Substitutions in an antibody Fv against a Lentibacillus YjcQ family protein

An arginine near the N-terminus of the target, a YjcQ family protein from Lentibacillus, marked out the site, with residues from both antibody chains gathered around it. All structures and effects on binding described here were computed, not measured.

Target sequence: MGFSRRKLRYSIIKEFDKGERPTHETFGVNQEDYVKFLRELQDDGYITGITFTKTSLLGRPRPTPLGEKYVDENSPLARSYRTAKELRDWIRL

Starting Fv: VH: EVQLVESGGGLVKPGGSLRLSCAASGYDFNYGRIHWVRQAPGKGLEWIGYIHLSSLSIHYNEKFKTRFTISVDKAKNSAYLQMNSLRAEDTAVYYCTRSPQSSYYIVYWGQGTLVTVSS VL: DIQMTQSPSSLSASVGDRVTITCRASEDVGLDLAWYQQKPGKVPKLLIYDTSKLQTGVPSRFSGTGSGTDYTLTISSLQPEDVATYFCQQYDTEPDTFGQGTKLEIK

Computed backbone of the complex, before any changes:
Amino acid sequence: MGFSRRKLRYSIIKEFDKGERPTHETFGVNQEDYVKFLRELQDDGYITGITFTKTSLLGRPRPTPLGEKYVDENSPLARSYRTAKELRDWIRL
Amino acid sequence: EVQLVESGGGLVKPGGSLRLSCAASGYDFNYGRIHWVRQAPGKGLEWIGYIHLSSLSIHYNEKFKTRFTISVDKAKNSAYLQMNSLRAEDTAVYYCTRSPQSSYYIVYWGQGTLVTVSS
Amino acid sequence: DIQMTQSPSSLSASVGDRVTITCRASEDVGLDLAWYQQKPGKVPKLLIYDTSKLQTGVPSRFSGTGSGTDYTLTISSLQPEDVATYFCQQYDTEPDTFGQGTKLEIK
Repeated sequence: MGFSRRKLRYSIIKEFDKGERPTHETFGVNQEDYVKFLRELQDDGYITGITFTKTSLLGRPRPTPLGEKYVDENSPLARSYRTAKELRDWIRL
Repeated sequence: EVQLVESGGGLVKPGGSLRLSCAASGYDFNYGRIHWVRQAPGKGLEWIGYIHLSSLSIHYNEKFKTRFTISVDKAKNSAYLQMNSLRAEDTAVYYCTRSPQSSYYIVYWGQGTLVTVSS
Repeated sequence: DIQMTQSPSSLSASVGDRVTITCRASEDVGLDLAWYQQKPGKVPKLLIYDTSKLQTGVPSRFSGTGSGTDYTLTISSLQPEDVATYFCQQYDTEPDTFGQGTKLEIK
């Protein structure tokens, strides 16, 4: 199912910056798409600290300086939601 | 410099299959995204999907997902588009393209290879 | 899917004219909007990325602006070599989608 790349990226980085451990359910995306998106985010340099196994995501995920810059530049983007449902609705199209 | 050269296009009958190749040079084939994009004669552009070269994640436009397969061979610096169950509406010039590591807009376009699906 | 609608579909203008082409997204795509130029018989070429950033080697007469759902490509002083079809593309949401194109001709 479709999702906004920029909103999902912002939301993931924001959650990791808070020390949270979200799942695909947090963002309303299927697990396969979520894992692919995380791999790309890490390889693209927005986040670090994830080891991908067959069954688990291990390590301590956190933003990189590029990820922090992205969140800073897009901070007005996500202030319109207060609940998990609002977050999922905002990310999905 | 950066070059993307498509090959493998040609005339094929409806229901047939065709494999397109994209030979890349002048660039580190471990970075960025290779997209396949097509353009029917005299028409606009349609995104087929991409492969993310460092993670090997593959993303498809759902319209093509059951019939088209994207792959790479890093040893040959090449990407491929396998097209099955071809239809007349698949007639188009097919482009191999490249976007930067952290984005999706297209910086480099190949010259394209023509696929004609006709009885 | 996000539909990208360009206006006008075609136009004719004189050398030296200021030309404006618009692109409307059916949903918010933020700044993730690019413009491409396709000259007759050629492959597309990137002009503008991230709504307003000029790609290397593109003449400064080209500029882009917009946000959300409404975007504009401007050519400040039309030149003969600008005869082409122009496409916008959003890359915020999969599938990536292109506008239908705007064909630009010289009077």

Residues were numbered sequentially along each chain, not by an antibody scheme. That arginine, target Arg5, began a basic stretch with Arg6 and Lys7 that faced acidic residues of VL. A second target helix presented Lys36, Arg39 and the acidic Glu40, Asp43 and Asp44 to VH. Each mutant was made from the best design at the time, its parent.

Relative to the starting Fv, VH S102G strengthened the predicted association with the target. In CDR-H3, Ser102 had rested against target Asp44 and Tyr46, whereas the glycine formed a backbone hydrogen bond to Tyr46. Removing the side chain may have let the loop settle more comfortably. VH His52 also gained packing against Asp44, although VH Ser54 lost its hydrogen bond to target Asp43. This mutant became the parent.

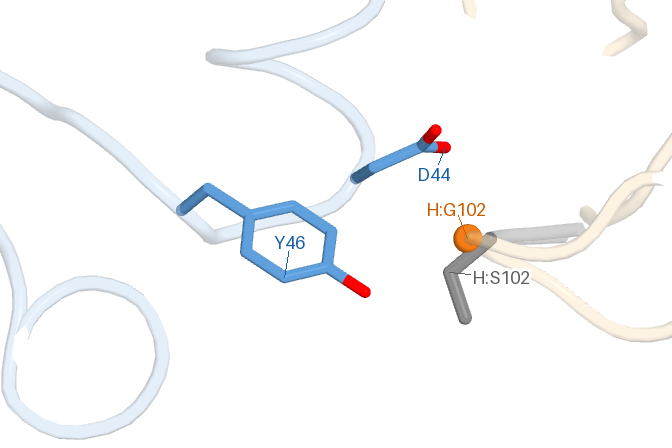
VH S102G beside target Asp44 and Tyr46, with the old side chain in gray, the new residue in orange and target residues in blue. The close-ups each come from a single predicted structure, whose polar contacts are dashed; only those that persist from model to model count as bonds in the text.

The VH Y50Q mutant was predicted to bind about as well as the parent. Tyr50 in CDR-H2 had packed against target Glu40 and hydrogen-bonded to it, while the glutamine only grazed target Arg5. The tyrosine thus seemed dispensable, perhaps because other VH residues also held Glu40. The parent was kept.

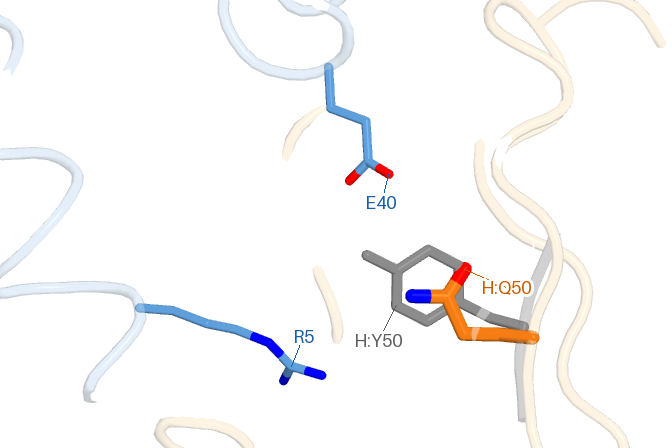
VH Y50Q with target Arg5 and Glu40.

The mutant with VH R33S, VH S55P and VL D32I was expected to bind far less strongly and was dropped. In the parent, Arg33 of CDR-H1 formed salt bridges with target Glu40 and Asp44, Ser55 of CDR-H2 touched target Arg39 and made a backbone hydrogen bond to Asp43, and Asp32 of CDR-L1 skimmed target Arg6. No reliable pose emerged for the mutant. Lost charge pairing and proline's lack of a backbone NH were both plausible causes.

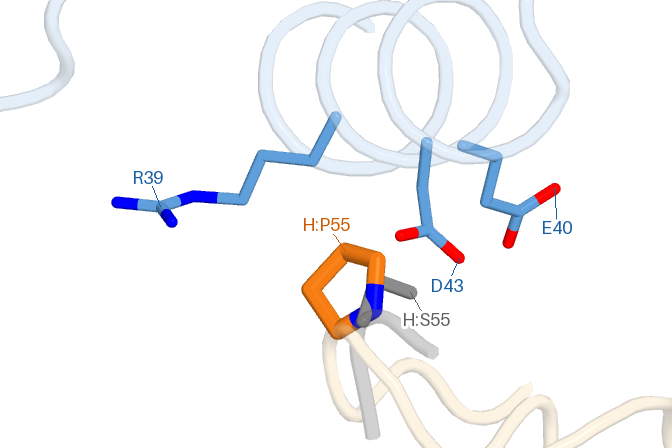
VH S55P with target Arg39, Glu40 and Asp43.

Compared with the parent, VH S57A left the modelled association about the same. This CDR-H2 serine had hydrogen-bonded to target Glu40, and the alanine simply lay against Glu40 and Lys36. Either the hydroxyl contributed little or the nonpolar contact made up for it. The substitution was not retained.

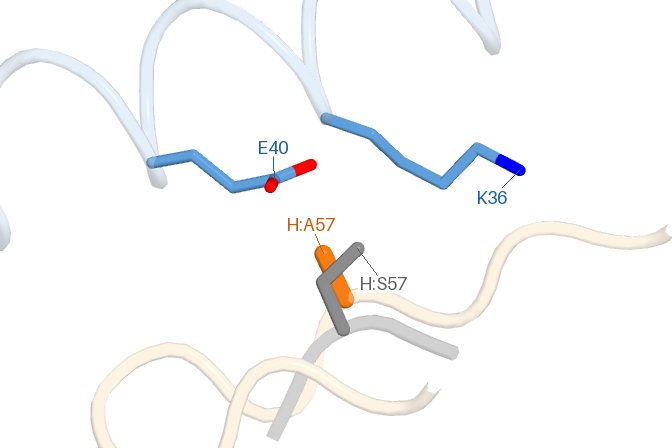
VH S57A with target Lys36 and Glu40.

The mutant combining VH R33M, VH Y50P and VL D32N was predicted to bind far worse and was discarded. Neither Met33 nor Pro50 kept a stable contact, so the arginine's salt bridges to target Glu40 and Asp44 vanished along with the tyrosine's hold on Glu40. VH His52 also let go of Asp44, while VL Asn32 remained as peripheral as the aspartate. Leaving the acidic patch short of partners was a likely cause, though proline may also have distorted VH.

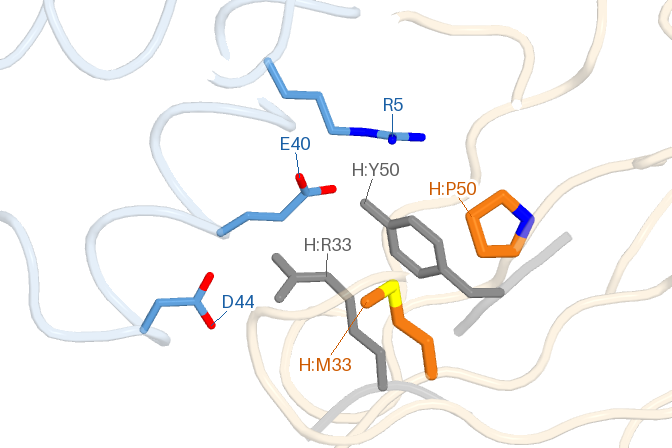
VH R33M and Y50P with target Arg5, Glu40 and Asp44.

With VH S57Y, VL D92R and VL T93S, the Fv was expected to bind much less strongly, and the parent stood. Asp92 in CDR-L3 had hydrogen-bonded to target Ser4 and formed a salt bridge with Arg6. Arginine lost both and placed a positive charge near target Lys7, a likely source of repulsion, although VL Asp32 now paired with Arg6. VH Tyr57 left target Glu40 to lie against Lys36 and Arg39, and VL Ser93 preserved the contact with target Leu93.

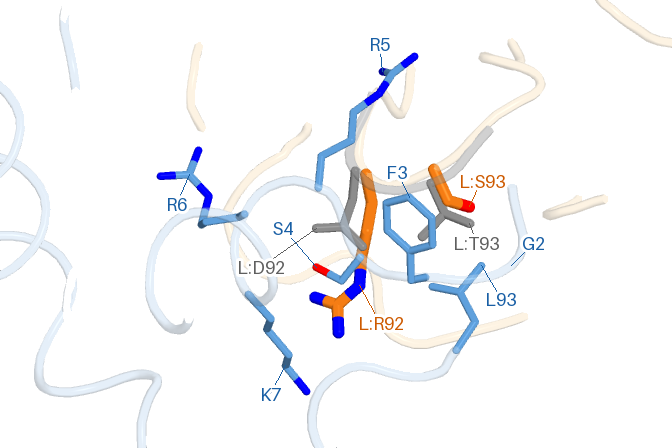
VL D92R and T93S with target Ser4, Arg5, Arg6, Lys7 and Leu93.

Together, VH H59N, VL D28T and VL E94Q did not appreciably alter the computed association and were not carried forward. Asn59 in CDR-H2 kept the histidine's hydrogen bond to target Glu40. Thr28 in CDR-L1 gave up a salt bridge to target Arg6, and Gln94 in CDR-L3 traded its salt bridge to target Arg5 for a backbone hydrogen bond with Phe3. Apparently not every charge pair around the basic stretch was essential.

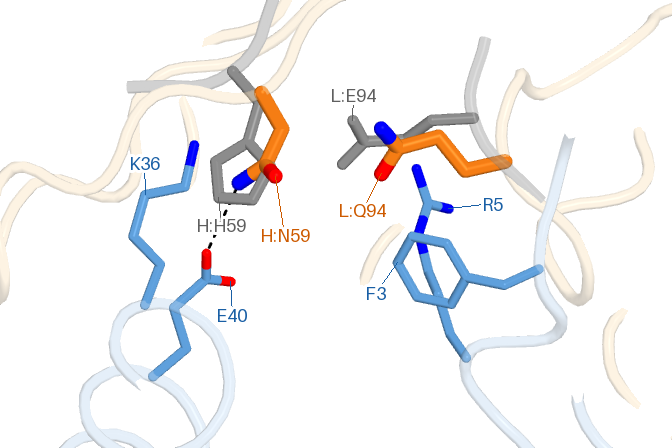
VL E94Q and VH H59N with target Phe3, Arg5, Lys36 and Glu40.

The mutant carrying VH R33E, S57R and Q101E bound far worse in the prediction and was set aside. The Fv adopted a different pose. Without the arginine's salt bridges, Glu33 merely brushed target Tyr46, and Arg57 paired with target Asp44 instead. Gln101 in CDR-H3 had hydrogen-bonded to target Asp44 and the Asp43 backbone, but Glu101 met target Tyr46 and Leu66. The acidic patch may have repelled the new carboxylates.

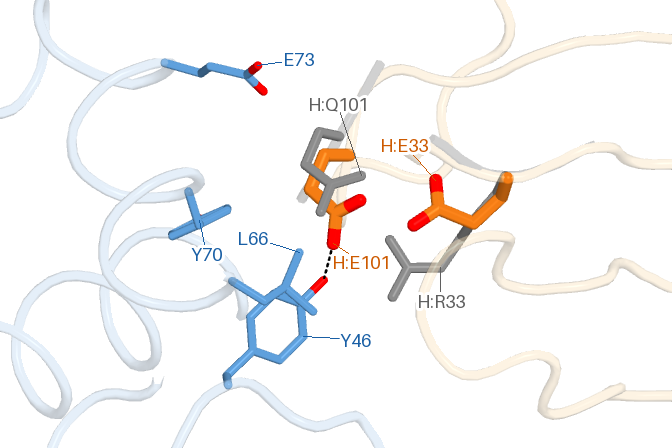
VH Q101E and R33E, with the old binder laid onto the new pose, beside target Tyr46, Leu66, Tyr70 and Glu73.

The VH Y104R, VL D28N and VL Y91T mutant was expected to bind far less strongly and was not kept. Tyr104 in CDR-H3 had leaned on target Arg5, Tyr91 in CDR-L3 had hydrogen-bonded to it through the backbone, and VL Asp28 had paired with target Arg6. The mutant could not be placed with confidence, but losing aromatic support and raising the positive charge near these arginines may have been to blame.

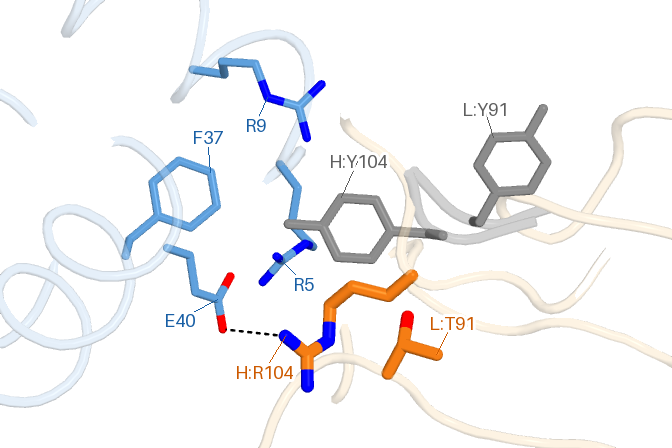
VH Y104R and VL Y91T with target Arg5, Arg9, Phe37 and Glu40.

Relative to the parent, VH H59F, G102D and Y104F made little difference to the predicted association. Phe59 exchanged the hydrogen bond to target Glu40 for packing against Asp33, Lys36 and Phe37. The backbone at VH position 102 bonded to target Arg9 instead of Tyr46. Phe104 still lay against target Arg5, suggesting that the ring sufficed there. The parent was unchanged.

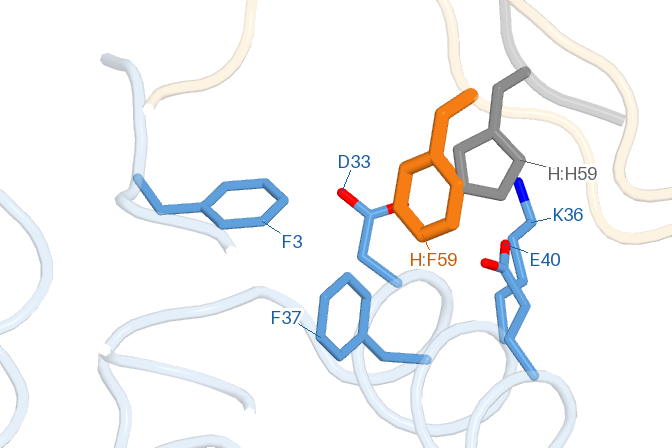
VH H59F with target Phe3, Asp33, Lys36, Phe37 and Glu40.

The mutant with VH S54P, VH S57I and VL T93V was predicted to bind better and became the parent. In CDR-H2, Pro54 kept the serine's contact with target Asp43, and Ile57 gave up a hydrogen bond but spread across target Lys36, Arg39 and Glu40. Val93 in CDR-L3 touched target Ser4 as well as Leu93. Long charged side chains have hydrocarbon stems, and packing against them may have offset the hydrogen bonds lost at VH Ser55, Ile58 and Gln101. No single substitution could be credited.

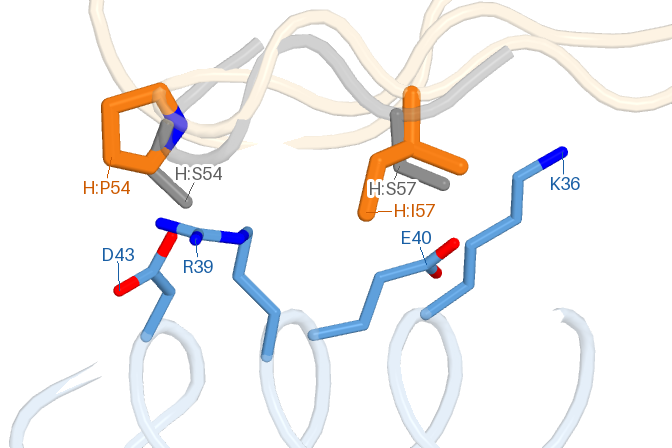
VH S57I and S54P with target Lys36, Arg39, Glu40 and Asp43.

The VH I58T mutant was expected to bind about as strongly as its parent, which was retained. Ile58 in CDR-H2 no longer had a lasting target contact, and threonine scarcely reached target Lys36, so this side chain probably mattered little. A new backbone hydrogen bond from VL Val29 to target Arg6 brought no evident benefit.

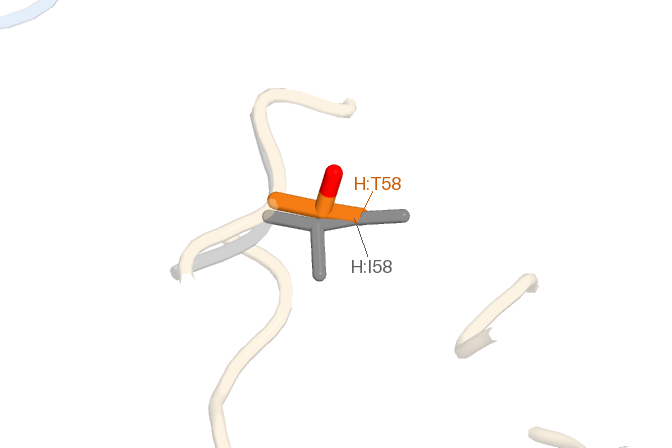
VH I58T, with no target residue near enough to be drawn.

Compared with the parent, VH Y50N, VH S103E and VL G30V strengthened the modelled association, and all were carried forward. Gly30 in CDR-L1 had hardly met the target, but valine packed against target Arg6 and Lys7 and made a backbone hydrogen bond to Arg6. VH Asn50 lost the contacts with target Glu40, and Glu103 in CDR-H3 only grazed target Tyr46. Elsewhere, VL Ile2 and Glu27 gained contact with target Leu93, while the salt bridges from VH Arg33 to target Asp44 and from VL Asp28 to target Arg6 lapsed. The valine's fit offered a plausible explanation, but it was not tested alone.

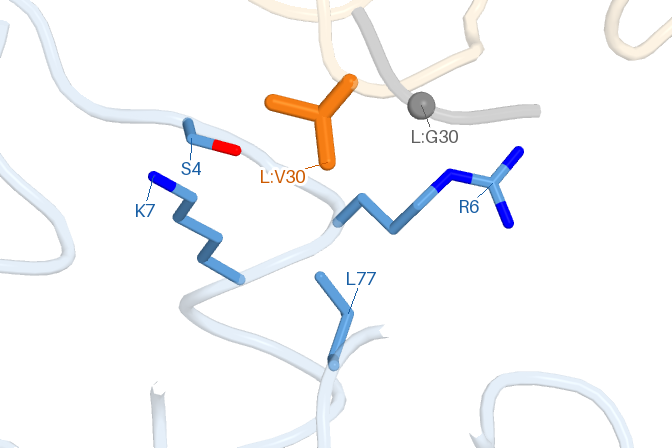
VL G30V with target Ser4, Arg6, Lys7 and Leu77.

The VL D92R mutant was predicted to bind far worse and was dropped. In this parent, Asp92 hydrogen-bonded to target Ser4 and to the backbone of Arg5 and Arg6, at the start of a helix, where exposed NH groups suit a carboxylate. The mutant gave no trustworthy pose, but a long, positive side chain presumably could not fill that role.

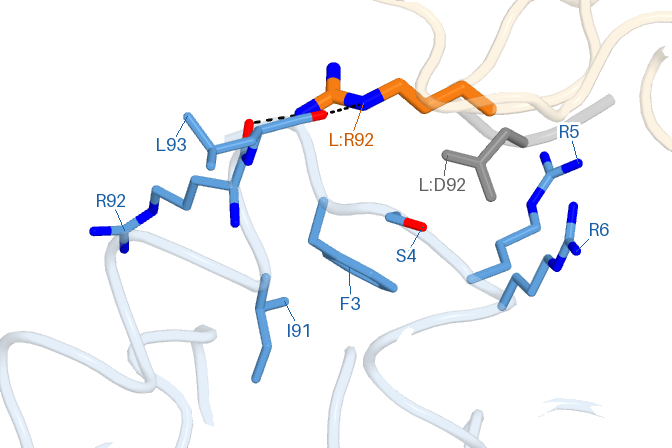
VL D92R with target Phe3, Ser4, Arg5, Arg6 and Leu93.

The VL D92L mutant was expected to bind far less strongly, leaving the parent in place. Leucine still touched target Ser4 and kept the backbone-to-backbone bond with Arg5, but the aspartate's other hydrogen bonds were gone, as was the one from VL Val30 to target Arg6. Since an uncharged residue also fared badly, repulsion alone seemed insufficient to explain this position, and the carboxylate itself probably mattered.

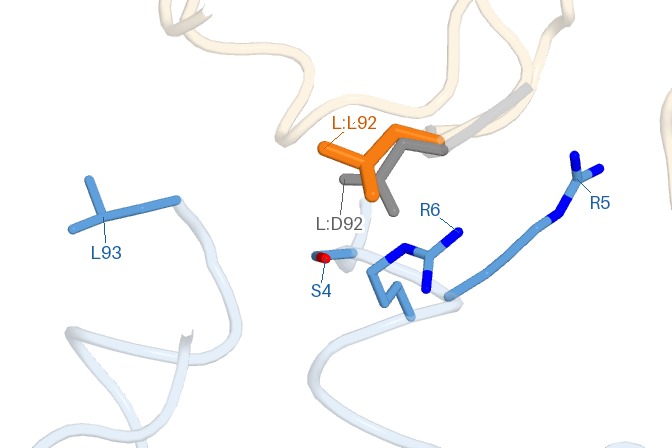
VL D92L with target Ser4, Arg5, Arg6 and Leu93.

The best design overall carried VH Y50N, S54P, S57I, S102G and S103E with VL G30V and T93V. It was predicted to bind far better than the starting Fv, and its interface was modelled with confidence.

Final Fv: VH: EVQLVESGGGLVKPGGSLRLSCAASGYDFNYGRIHWVRQAPGKGLEWIGNIHLPSLIIHYNEKFKTRFTISVDKAKNSAYLQMNSLRAEDTAVYYCTRSPQGEYYIVYWGQGTLVTVSS VL: DIQMTQSPSSLSASVGDRVTITCRASEDVVLDLAWYQQKPGKVPKLLIYDTSKLQTGVPSRFSGTGSGTDYTLTISSLQPEDVATYFCQQYDVEPDTFGQGTKLEIK

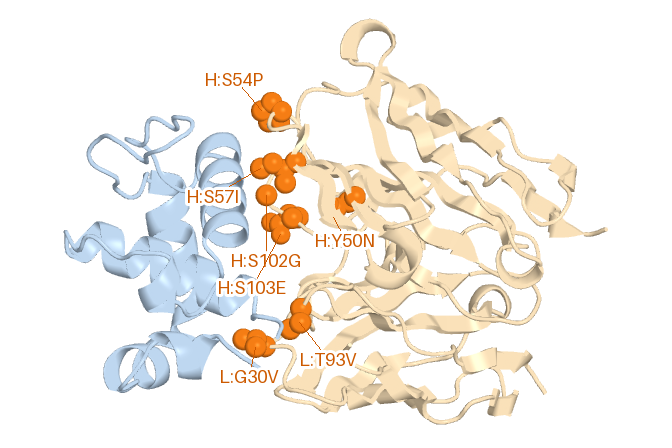
The whole final complex, with the target in pale blue, the binder in pale orange and side chains that differ from the start as orange spheres.

At the target's basic stretch, the predictions favored an acidic VL surface, above all Asp92 bonding to the start of the helix. In the final design, VL Glu94 and Asp96 paired with target Arg5, an aromatic ring at VH position 104 lay against it, and VL Asp32 and Asp50 paired with target Arg6. At the acidic patch, they favored a positive VH Arg33, though it was only ever replaced alongside other residues, with VH His52, His59 and Gln101 supplying hydrogen bonds.

Predicted gains came with glycine at VH 102 and, in combinations, with nonpolar side chains at VH 54 and 57 and VL 30 and 93. VH positions 58 and 59 tolerated change, and VH 50 accepted glutamine or asparagine. The changes to avoid were replacing VL Asp92, stripping target Glu40 and Asp44 of their partners, and setting like charges against either patch.